# Design review: a minibinder for a Croceimicrobium DUF4168 protein

The target is a DUF4168 domain-containing protein from Croceimicrobium, and the sequence used may cover just one domain of it. The binding site is built from helices and combines a largely nonpolar patch with basic and acidic stretches.

Target sequence: MRNFLLLLFVLPFWAQAQNSEAYSDKDLQNYLALSKAINEARREAADYAHRMQAELQISDEQMGQTMAALKERGSWEALRPDLDSNFAERFNELMTYRATLKERLKENLQKELSALGWSDDFYQHLVLTIQADPKLQERLIQVSKTEEQSE

Starting binder, 94 residues: MKKEDMIKLAEKAKDMLIEEGKKENVNYEKVLEEIEKLLKENGLRVLIFRHEDDDDNVLIQIIIHDDDTGNTIVLTFEVIDGKIEHKETKELPD

Folding the sequences together gives this model.
């Protein structure tokens, strides 16, 4: 065994996140398509949540005040007895609906990553590199231009 | 457009998102849509990326590019417990 000691402390943070040359233009094309799908799904989920809030007759003021109280109390079980029972039921329905939307978003992301053949580690490394590396950001801009023009 | 005008639009986009974070019921997805529309109507290319971690924290990155000049501005935000924090404005090239 040649160099088992290399596994000890040598995972420098900067070495993990910053190699823009590790990604093909196809990887970047796939990321742009994935990002557009994620953006659309999140906007749609936000619209559904807002419409459900309105249907349940929960104002933005009530929403904000109740969410703040929930955080202060630490749990729904601790807060619920202090609320009007009709409002508590409507708010619980909204929270359940929002949780369902969040779970669908997470499931959709995992489905998309699986369809691309991307591991969670690969995806996370790509995202971190895009956040930190101007060269990769510029490549994404150029790939975006090319895809727009190919139609 | 002039770089100064592009910077002003990026600052407006930042202000729109930060002001939304001050509201009692934050809807940053709607504001991101409005920001994208604003920047695109002014002729800018816009890429918006979101990454959510296991604790429902979100990192938002807005890449703003002027195809005519080659100038790029990158805005970075974190959303933690519904609070929005501006983390960085970076101008490229340079």
């Amino acid at each position: 065994m040649r160099n088992f000691l290399l596994l000890l402390f040598v995972l420098p943070f900067w070495a993990q996140a910053q190699n823009s040359e590790a990604y093909s233009d196809k990887d970047l094309q796939n990321y742009l398509a994935l990002s557009k799908a994620i953006n659309e799904a999140r906007r749609e989920a936000a619209d559904y949540a807002h419409r459900m809030q309105a249907e349940l007759q929960i104002s933005d003021e009530q929403m904000g005040q109740t969410m703040a109280a929930l955080k202060e109390r630490g749990s729904w079980e601790a807060l619920r007895p202090d609320l009007d029972s009709n409002f508590a039921e409507r708010f619980n329905e909204l929270m359940t609906y929002r949780a369902t939307l969040k779970e669908r978003l997470k499931e959709n992301l995992q489905k998309e990553l699986s369809a691309l053949g991307w591991s969670d580690d690969f995806y996370q490394h790509l995202v971190l590199t895009i956040q930190a590396d101007p060269k990769l950001q510029e490549r994404l801009i150029q790939v975006s231009k090319t895809e727009e023009q190919s139609e | 457009m002039k770089k100064e005008d592009m910077i002003k639009l990026a600052e407006k986009a930042k202000d729109m998102l930060i002001e939304e974070g001050k509201k009692e019921n934050v809807n940053y997805e709607k504001v991101l849509e409005e920001i994208e529309k604003l920047l695109k109507e002014n002729g800018l290319r816009v890429l918006i990326f979101r990454h959510e971690d296991d604790d429902d924290n979100v990192l938002i990155q807005i890449i703003i590019h002027d195809d005519d000049t080659g100038n790029t501005i990158v805005l970075t935000f974190e959303v933690i417990d519904g609070k929005i924090e501006h983390k960085e404005t970076k101008e490229l090239p340079d």

In the starting design, the binder's first strand runs along the target's S35 and N39, forming backbone hydrogen bonds through I48. Its second strand lies against the target's Q131, Q137 and I141, while a loop and the second helix reach the stretch from target R42 to M63.

All structures here are predicted, and every binding outcome is computed from them rather than measured. Each variant is built on, and compared with, the current lead, which at first is the starting design.

## E52Q

Binder E52, on the first strand, forms a salt bridge with the target's R42. Adding E52Q to the binder should make binding no different, and the starting design remains the lead.

The glutamine hydrogen-bonds to the same arginine. A neutral polar partner appears to serve about as well here as a charged one.

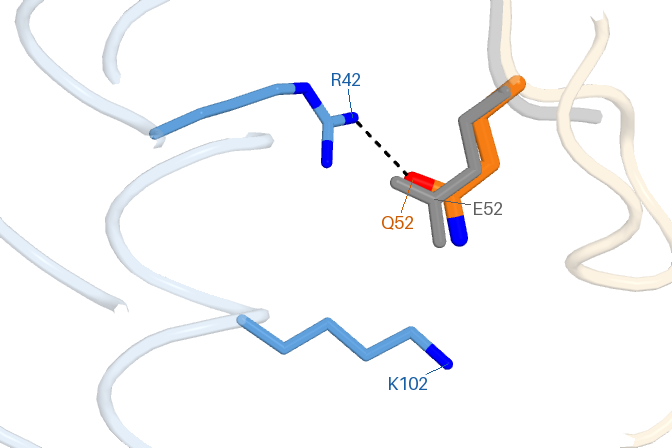
E52Q beside target R42 and K102, with the old side chain in gray, the new one in orange and target residues in blue. In every panel, a dashed line is a polar contact in that particular model; the text counts only contacts that most of the models share.

## N27Y

Binder N27 sits in the loop before the second helix and only grazes the target's A46. The predicted direction of binding with N27Y is upward, and this variant becomes the current lead.

The tyrosine lies against target A46, D47 and H50 and hydrogen-bonds to D47. Nearby, binder E29 and K30 gain contact with target R43. The ring probably covers helical surface that asparagine is too short to reach, while still offering a polar group to an acidic neighbor.

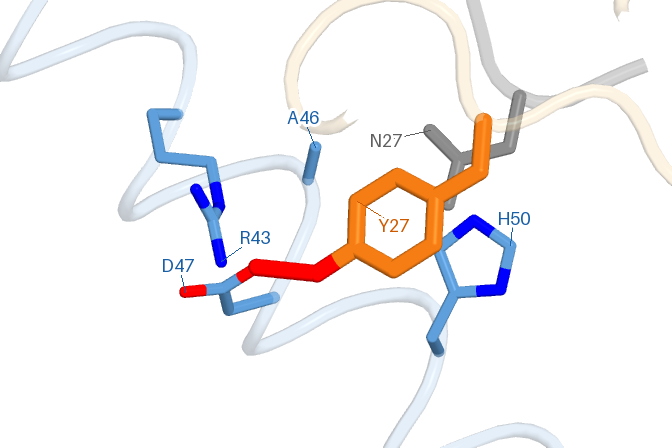
N27Y with target R43, A46, D47 and H50.

## E24K+L59Q

Binder E24, in the same loop, rests against the target's E61, and L59, on the second strand, rests against target Q131. If E24K+L59Q is introduced, binding is expected to stay about the same, so neither mutation is kept.

The lysine forms a salt bridge with target E61, but the glutamine hardly reaches Q131, and binder Q61 also loses its packing there. A gain may be offsetting a loss, or both changes may matter little.

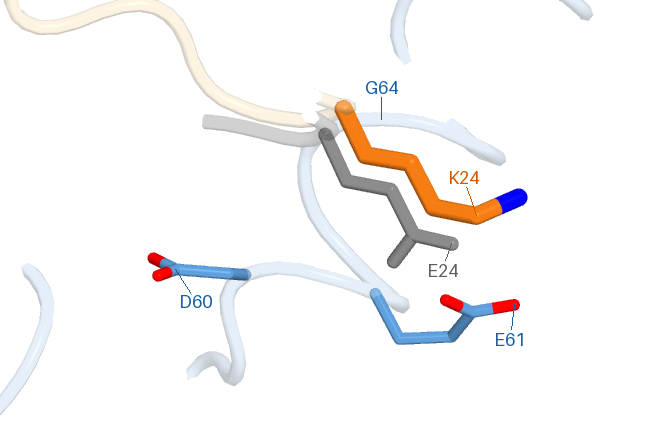
E24K with target D60, E61 and G64.

## V26P

Binder V26, another loop residue, makes only glancing contact with the target's H50. For the V26P variant, the predicted strength of binding persists, and the lead is unchanged.

Proline touches that histidine just as lightly. The position seems peripheral, and the loop apparently accommodates a more restricted backbone.

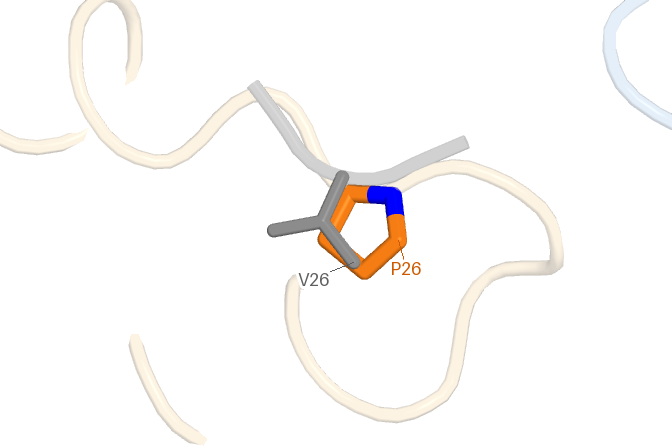
V26P, with no target residue close enough to be drawn.

## R50F+Q61S

Binder R50, on the first strand, lies against the target's R42, bringing like charges together. Binder Q61, on the second strand, touches target Q131 and hydrogen-bonds to its backbone. With R50F+Q61S, the modelled association seems to hold, and the pair is not carried forward.

Phenylalanine keeps the contact with R42 without the charge, while serine all but loses Q131. The hydrogen bonds from binder I48 to target S35 and from binder H51 to target Q124 also disappear. Any relief of repulsion may be cancelled by these losses.

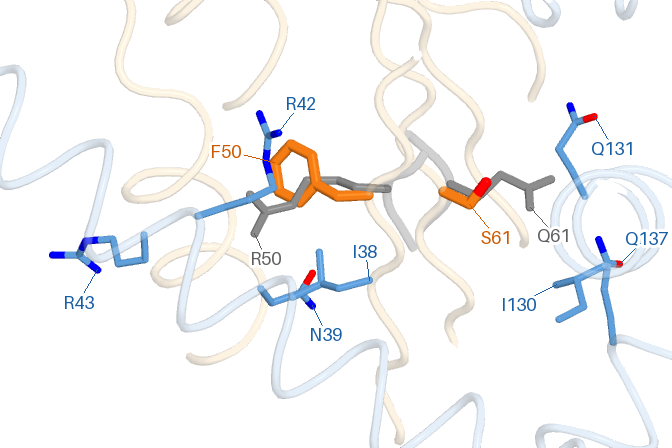
R50F+Q61S with target I38, N39, R42, R43, I130, Q131 and Q137.

## N25I+D81Q

Binder N25 hydrogen-bonds to the target's Q53 and D60 and sits against D60 and M63. Binder D81, in a separate loop, only brushes target K71 in the current lead. All told, the N25I+D81Q variant is predicted to bind more weakly, and it is dropped.

Isoleucine cannot make the side-chain hydrogen bonds and settles against target M63, G64 and M67. Binder Y27 loses its contact with target A46 and its bond to D47, bonding to Q53 instead. Since Q81 brushes K71 much as before, the loss of a polar anchor at position 25 is the likelier cause, although neither mutation is tested alone.

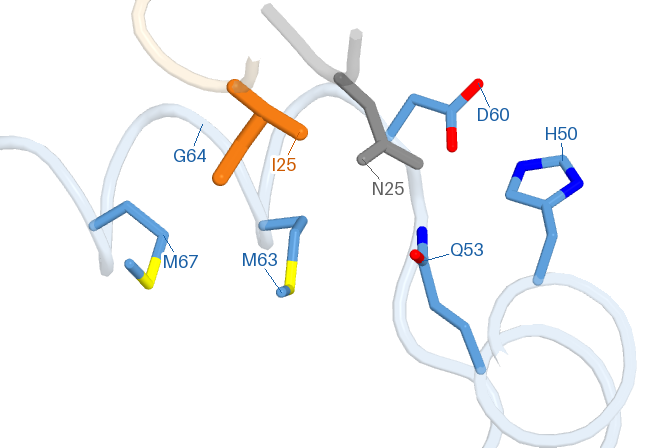
N25I with target H50, Q53, D60, M63, G64 and M67.

## E29D

Binder E29, on the second helix, contacts the target's R42, R43 and A46. Adding E29D should leave binding much as it is, so the lead keeps its glutamate.

The shorter aspartate no longer reaches A46 but stays against both arginines, which suggests that the extra reach contributes little.

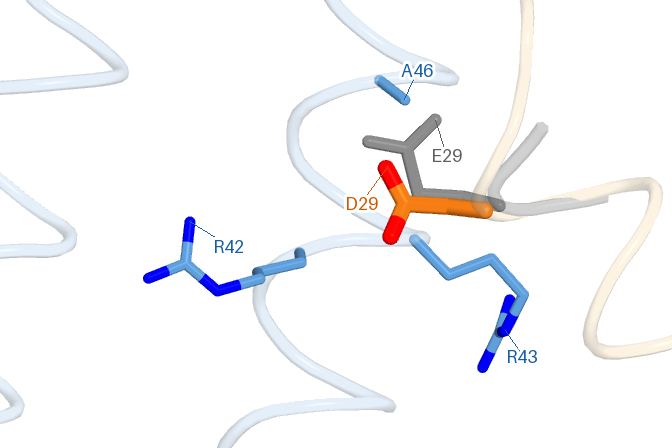
E29D with target R42, R43 and A46.

## E33M+L47H

Binder E33, on the second helix, forms a salt bridge with the target's R43. Binder L47, on the first strand, nestles among target L32, L140 and I141. For E33M+L47H, predicted binding moves sharply downward, and the variant is discarded.

Methionine still touches R43 but cannot pair with its charge. Histidine keeps target L32 and hydrogen-bonds to S144, yet loses L140 and I141. Binder E29 and K30 also lose contact with R43. A polar ring is plausibly a poor substitute for leucine among aliphatic side chains, but the missing salt bridge may share the blame.

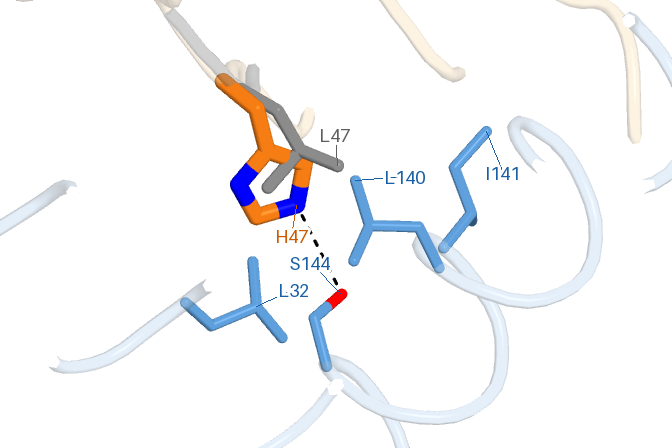
L47H with target L32, L140, I141 and S144.

## F49R

Binder F49 projects from the first strand into a pocket lined by the target's Y31, L32, S35, I130 and L140. If F49R is introduced, binding is predicted to weaken greatly, so the phenylalanine stays.

Arginine hydrogen-bonds to target Y31 and the backbone of V127 and still touches I130, but it gives up L32, S35 and L140. The new bonds probably cannot repay the cost of placing a charge in a mostly nonpolar pocket and losing the ring's fit. Because this is a single mutation, the loss can be assigned to position 49.

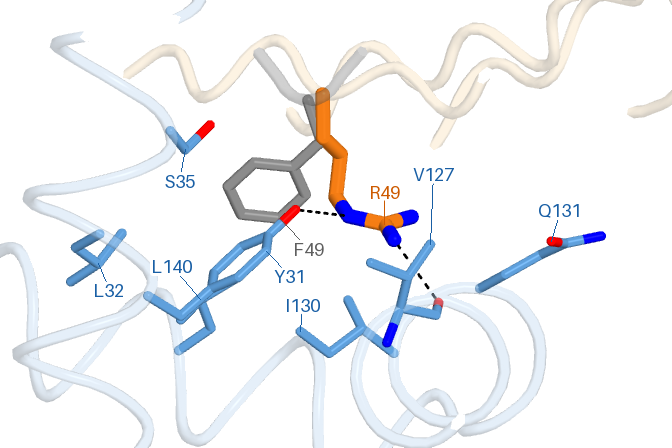
F49R with target Y31, L32, S35, V127, I130, Q131 and L140.

## Q61L

Binder Q61 lies against the target's Q131 and donates a hydrogen bond to its backbone. For the Q61L variant, computed binding strength is about the same, and the mutation is not adopted.

Leucine gives up the bond and lies against both I130 and Q131 of the target. Taken with the earlier serine variant, this suggests that the hydrogen bond is dispensable.

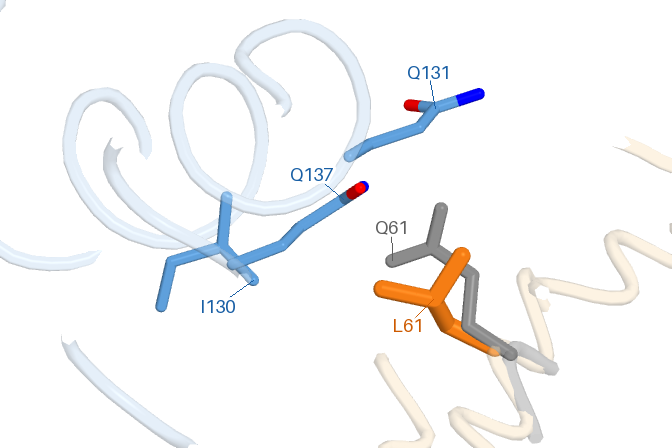
Q61L with target I130, Q131 and Q137.

## E24V+D55Y

Binder E24 contacts the target's E61, while D55, in the loop between the first two strands, has no consistent partner on the target. With E24V+D55Y, the predicted association seems to hold steady, and the current lead stands.

Valine touches target G64 in place of E61, and the tyrosine finds no lasting contact. Removing the acid at position 24 brings no evident benefit in this pair, and an added aromatic ring probably helps only where there is target surface for it to cover.

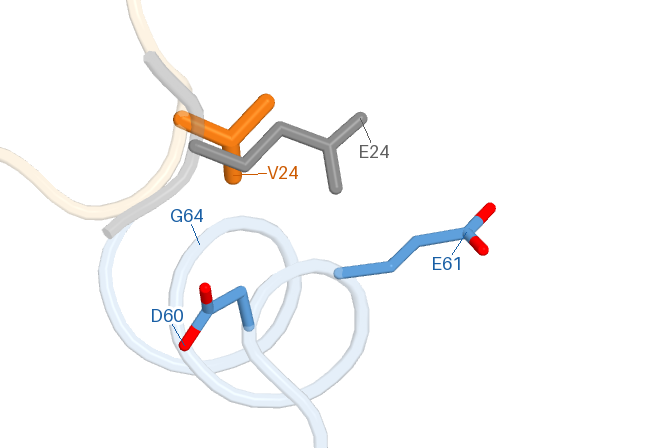
E24V with target D60, E61 and G64.

## E24P+R50V

Binder E24 and R50 each rest against a target residue of their own charge, E61 and R42 respectively. All told, the E24P+R50V variant is predicted to bind more strongly, and it becomes the current lead.

Proline lies against target D60 and E61, valine keeps contact with R42, and binder Y28 gains a hydrogen bond to R42. Proline may steady the loop, and the small, neutral valine, which suits a strand, may make room around the arginine. Charge removal alone is an incomplete explanation, since the variants containing E24K, E24V or R50F show no gain. Neither mutation can be credited separately.

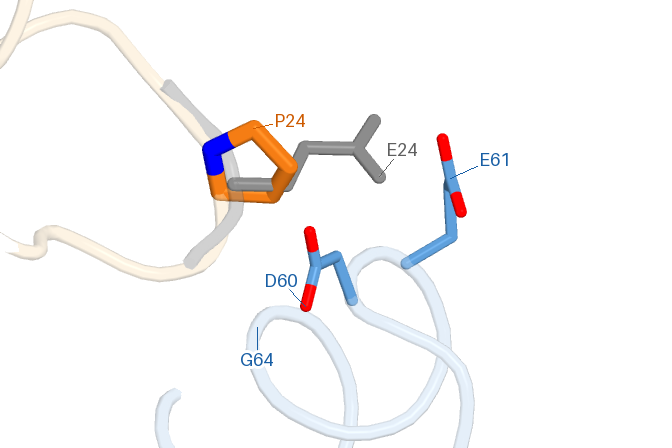
E24P with target D60, E61 and G64.

## E29Q+L59I

In the current lead, binder E29 contacts the target's R42, R43 and A46 and forms a salt bridge with R42. Binder L59 touches target Q131. Adding E29Q+L59I should make no real difference to binding, and both are left out.

Glutamine and isoleucine preserve the packing, though the salt bridge and the bond from binder Y28 to target R42 are lost. Together with E29D, this suggests that position 29 is flexible about both length and charge.

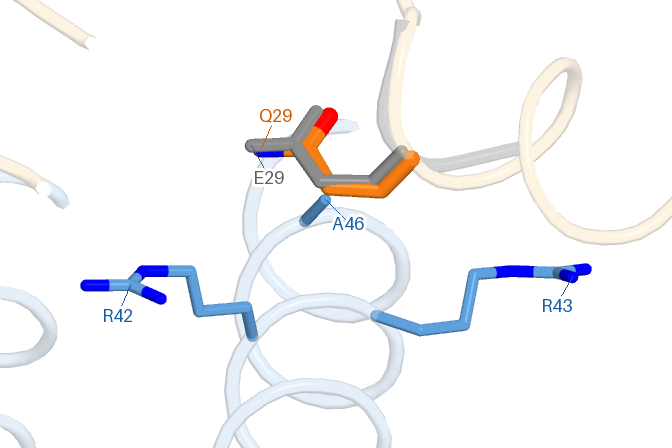
E29Q with target R42, R43 and A46.

## D67E

Binder D67, in the loop after the second strand, lies against the target's K145 and forms a salt bridge with it. Predicted binding with D67E moves in neither direction, so aspartate is retained.

The longer glutamate touches K145 without forming the bridge. This charge pair, probably exposed to water, seems to contribute little.

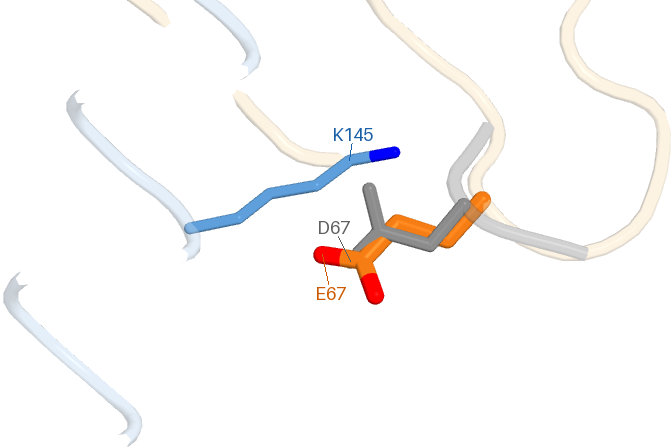
D67E with target K145.

## Y28P

Binder Y28, at the start of the second helix, hydrogen-bonds to the target's R42. If Y28P is introduced, binding is expected to remain about the same, and the lead keeps its tyrosine.

Proline has no stable target contact, while binder Y27 gains one with target R43. Proline is often tolerated in a helix's first turn. The result also suggests that the Y28 bond is not the main source of the gain from E24P+R50V.

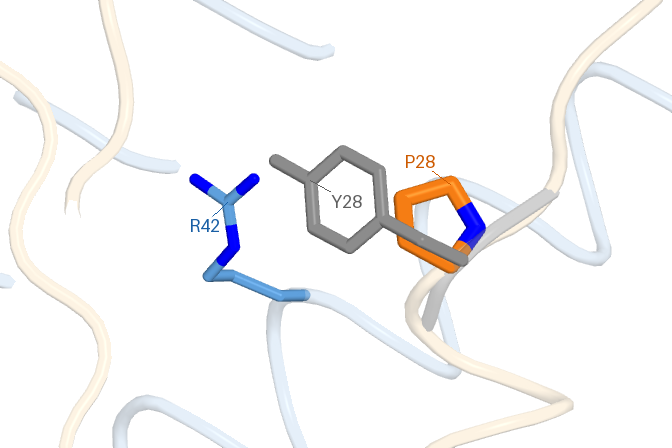
Y28P with target R42.

## The best design and what this target wants

The best design overall carries E24P+N27Y+R50V. It is predicted to bind far better than the starting design, and its interface is modelled with confidence.

Final binder sequence: MKKEDMIKLAEKAKDMLIEEGKKPNVYYEKVLEEIEKLLKENGLRVLIFVHEDDDDNVLIQIIIHDDDTGNTIVLTFEVIDGKIEHKETKELPD

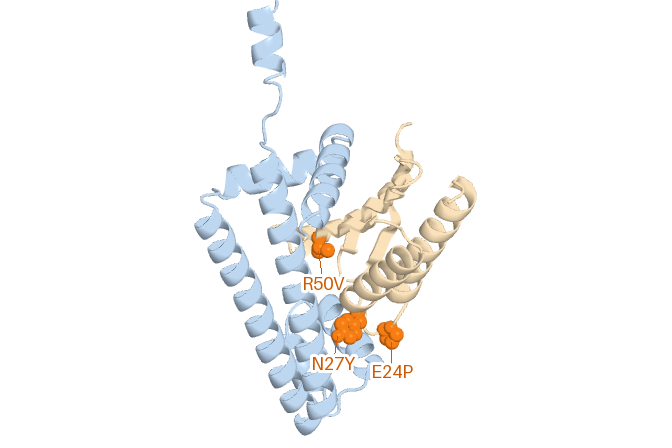
The whole final complex, with the target in pale blue, the binder in pale orange and side chains that differ from the start as orange spheres.

The predictions favor a nonpolar core on the binder's first strand. F49 fills the pocket around target Y31, L32, I130 and L140, and L47 covers target L32, L140 and I141. The backbone bonds from binder I48 to target S35 and N39, and the contacts of binder I63, H65 and T72 with target I141, remain in the final model, though no variant mutates those positions.

In the loop, the predictions favor tyrosine at binder position 27, against target A46, D47 and H50, and probably a hydrogen-bonding residue such as asparagine at 25, facing target Q53 and D60. Proline at binder position 24 and valine at 50 are favored as a pair, and the acid at 33 is worth keeping opposite target R43. Binder positions 26, 28, 29, 52, 55, 59, 61 and 67 appear to tolerate the substitutions tried.

Above all, the predictions argue against a charged residue at binder position 49 and, less directly, against a polar one at 47 or a nonpolar one at 25 or 33. In these models, new hydrogen bonds do not make up for lost packing in the core.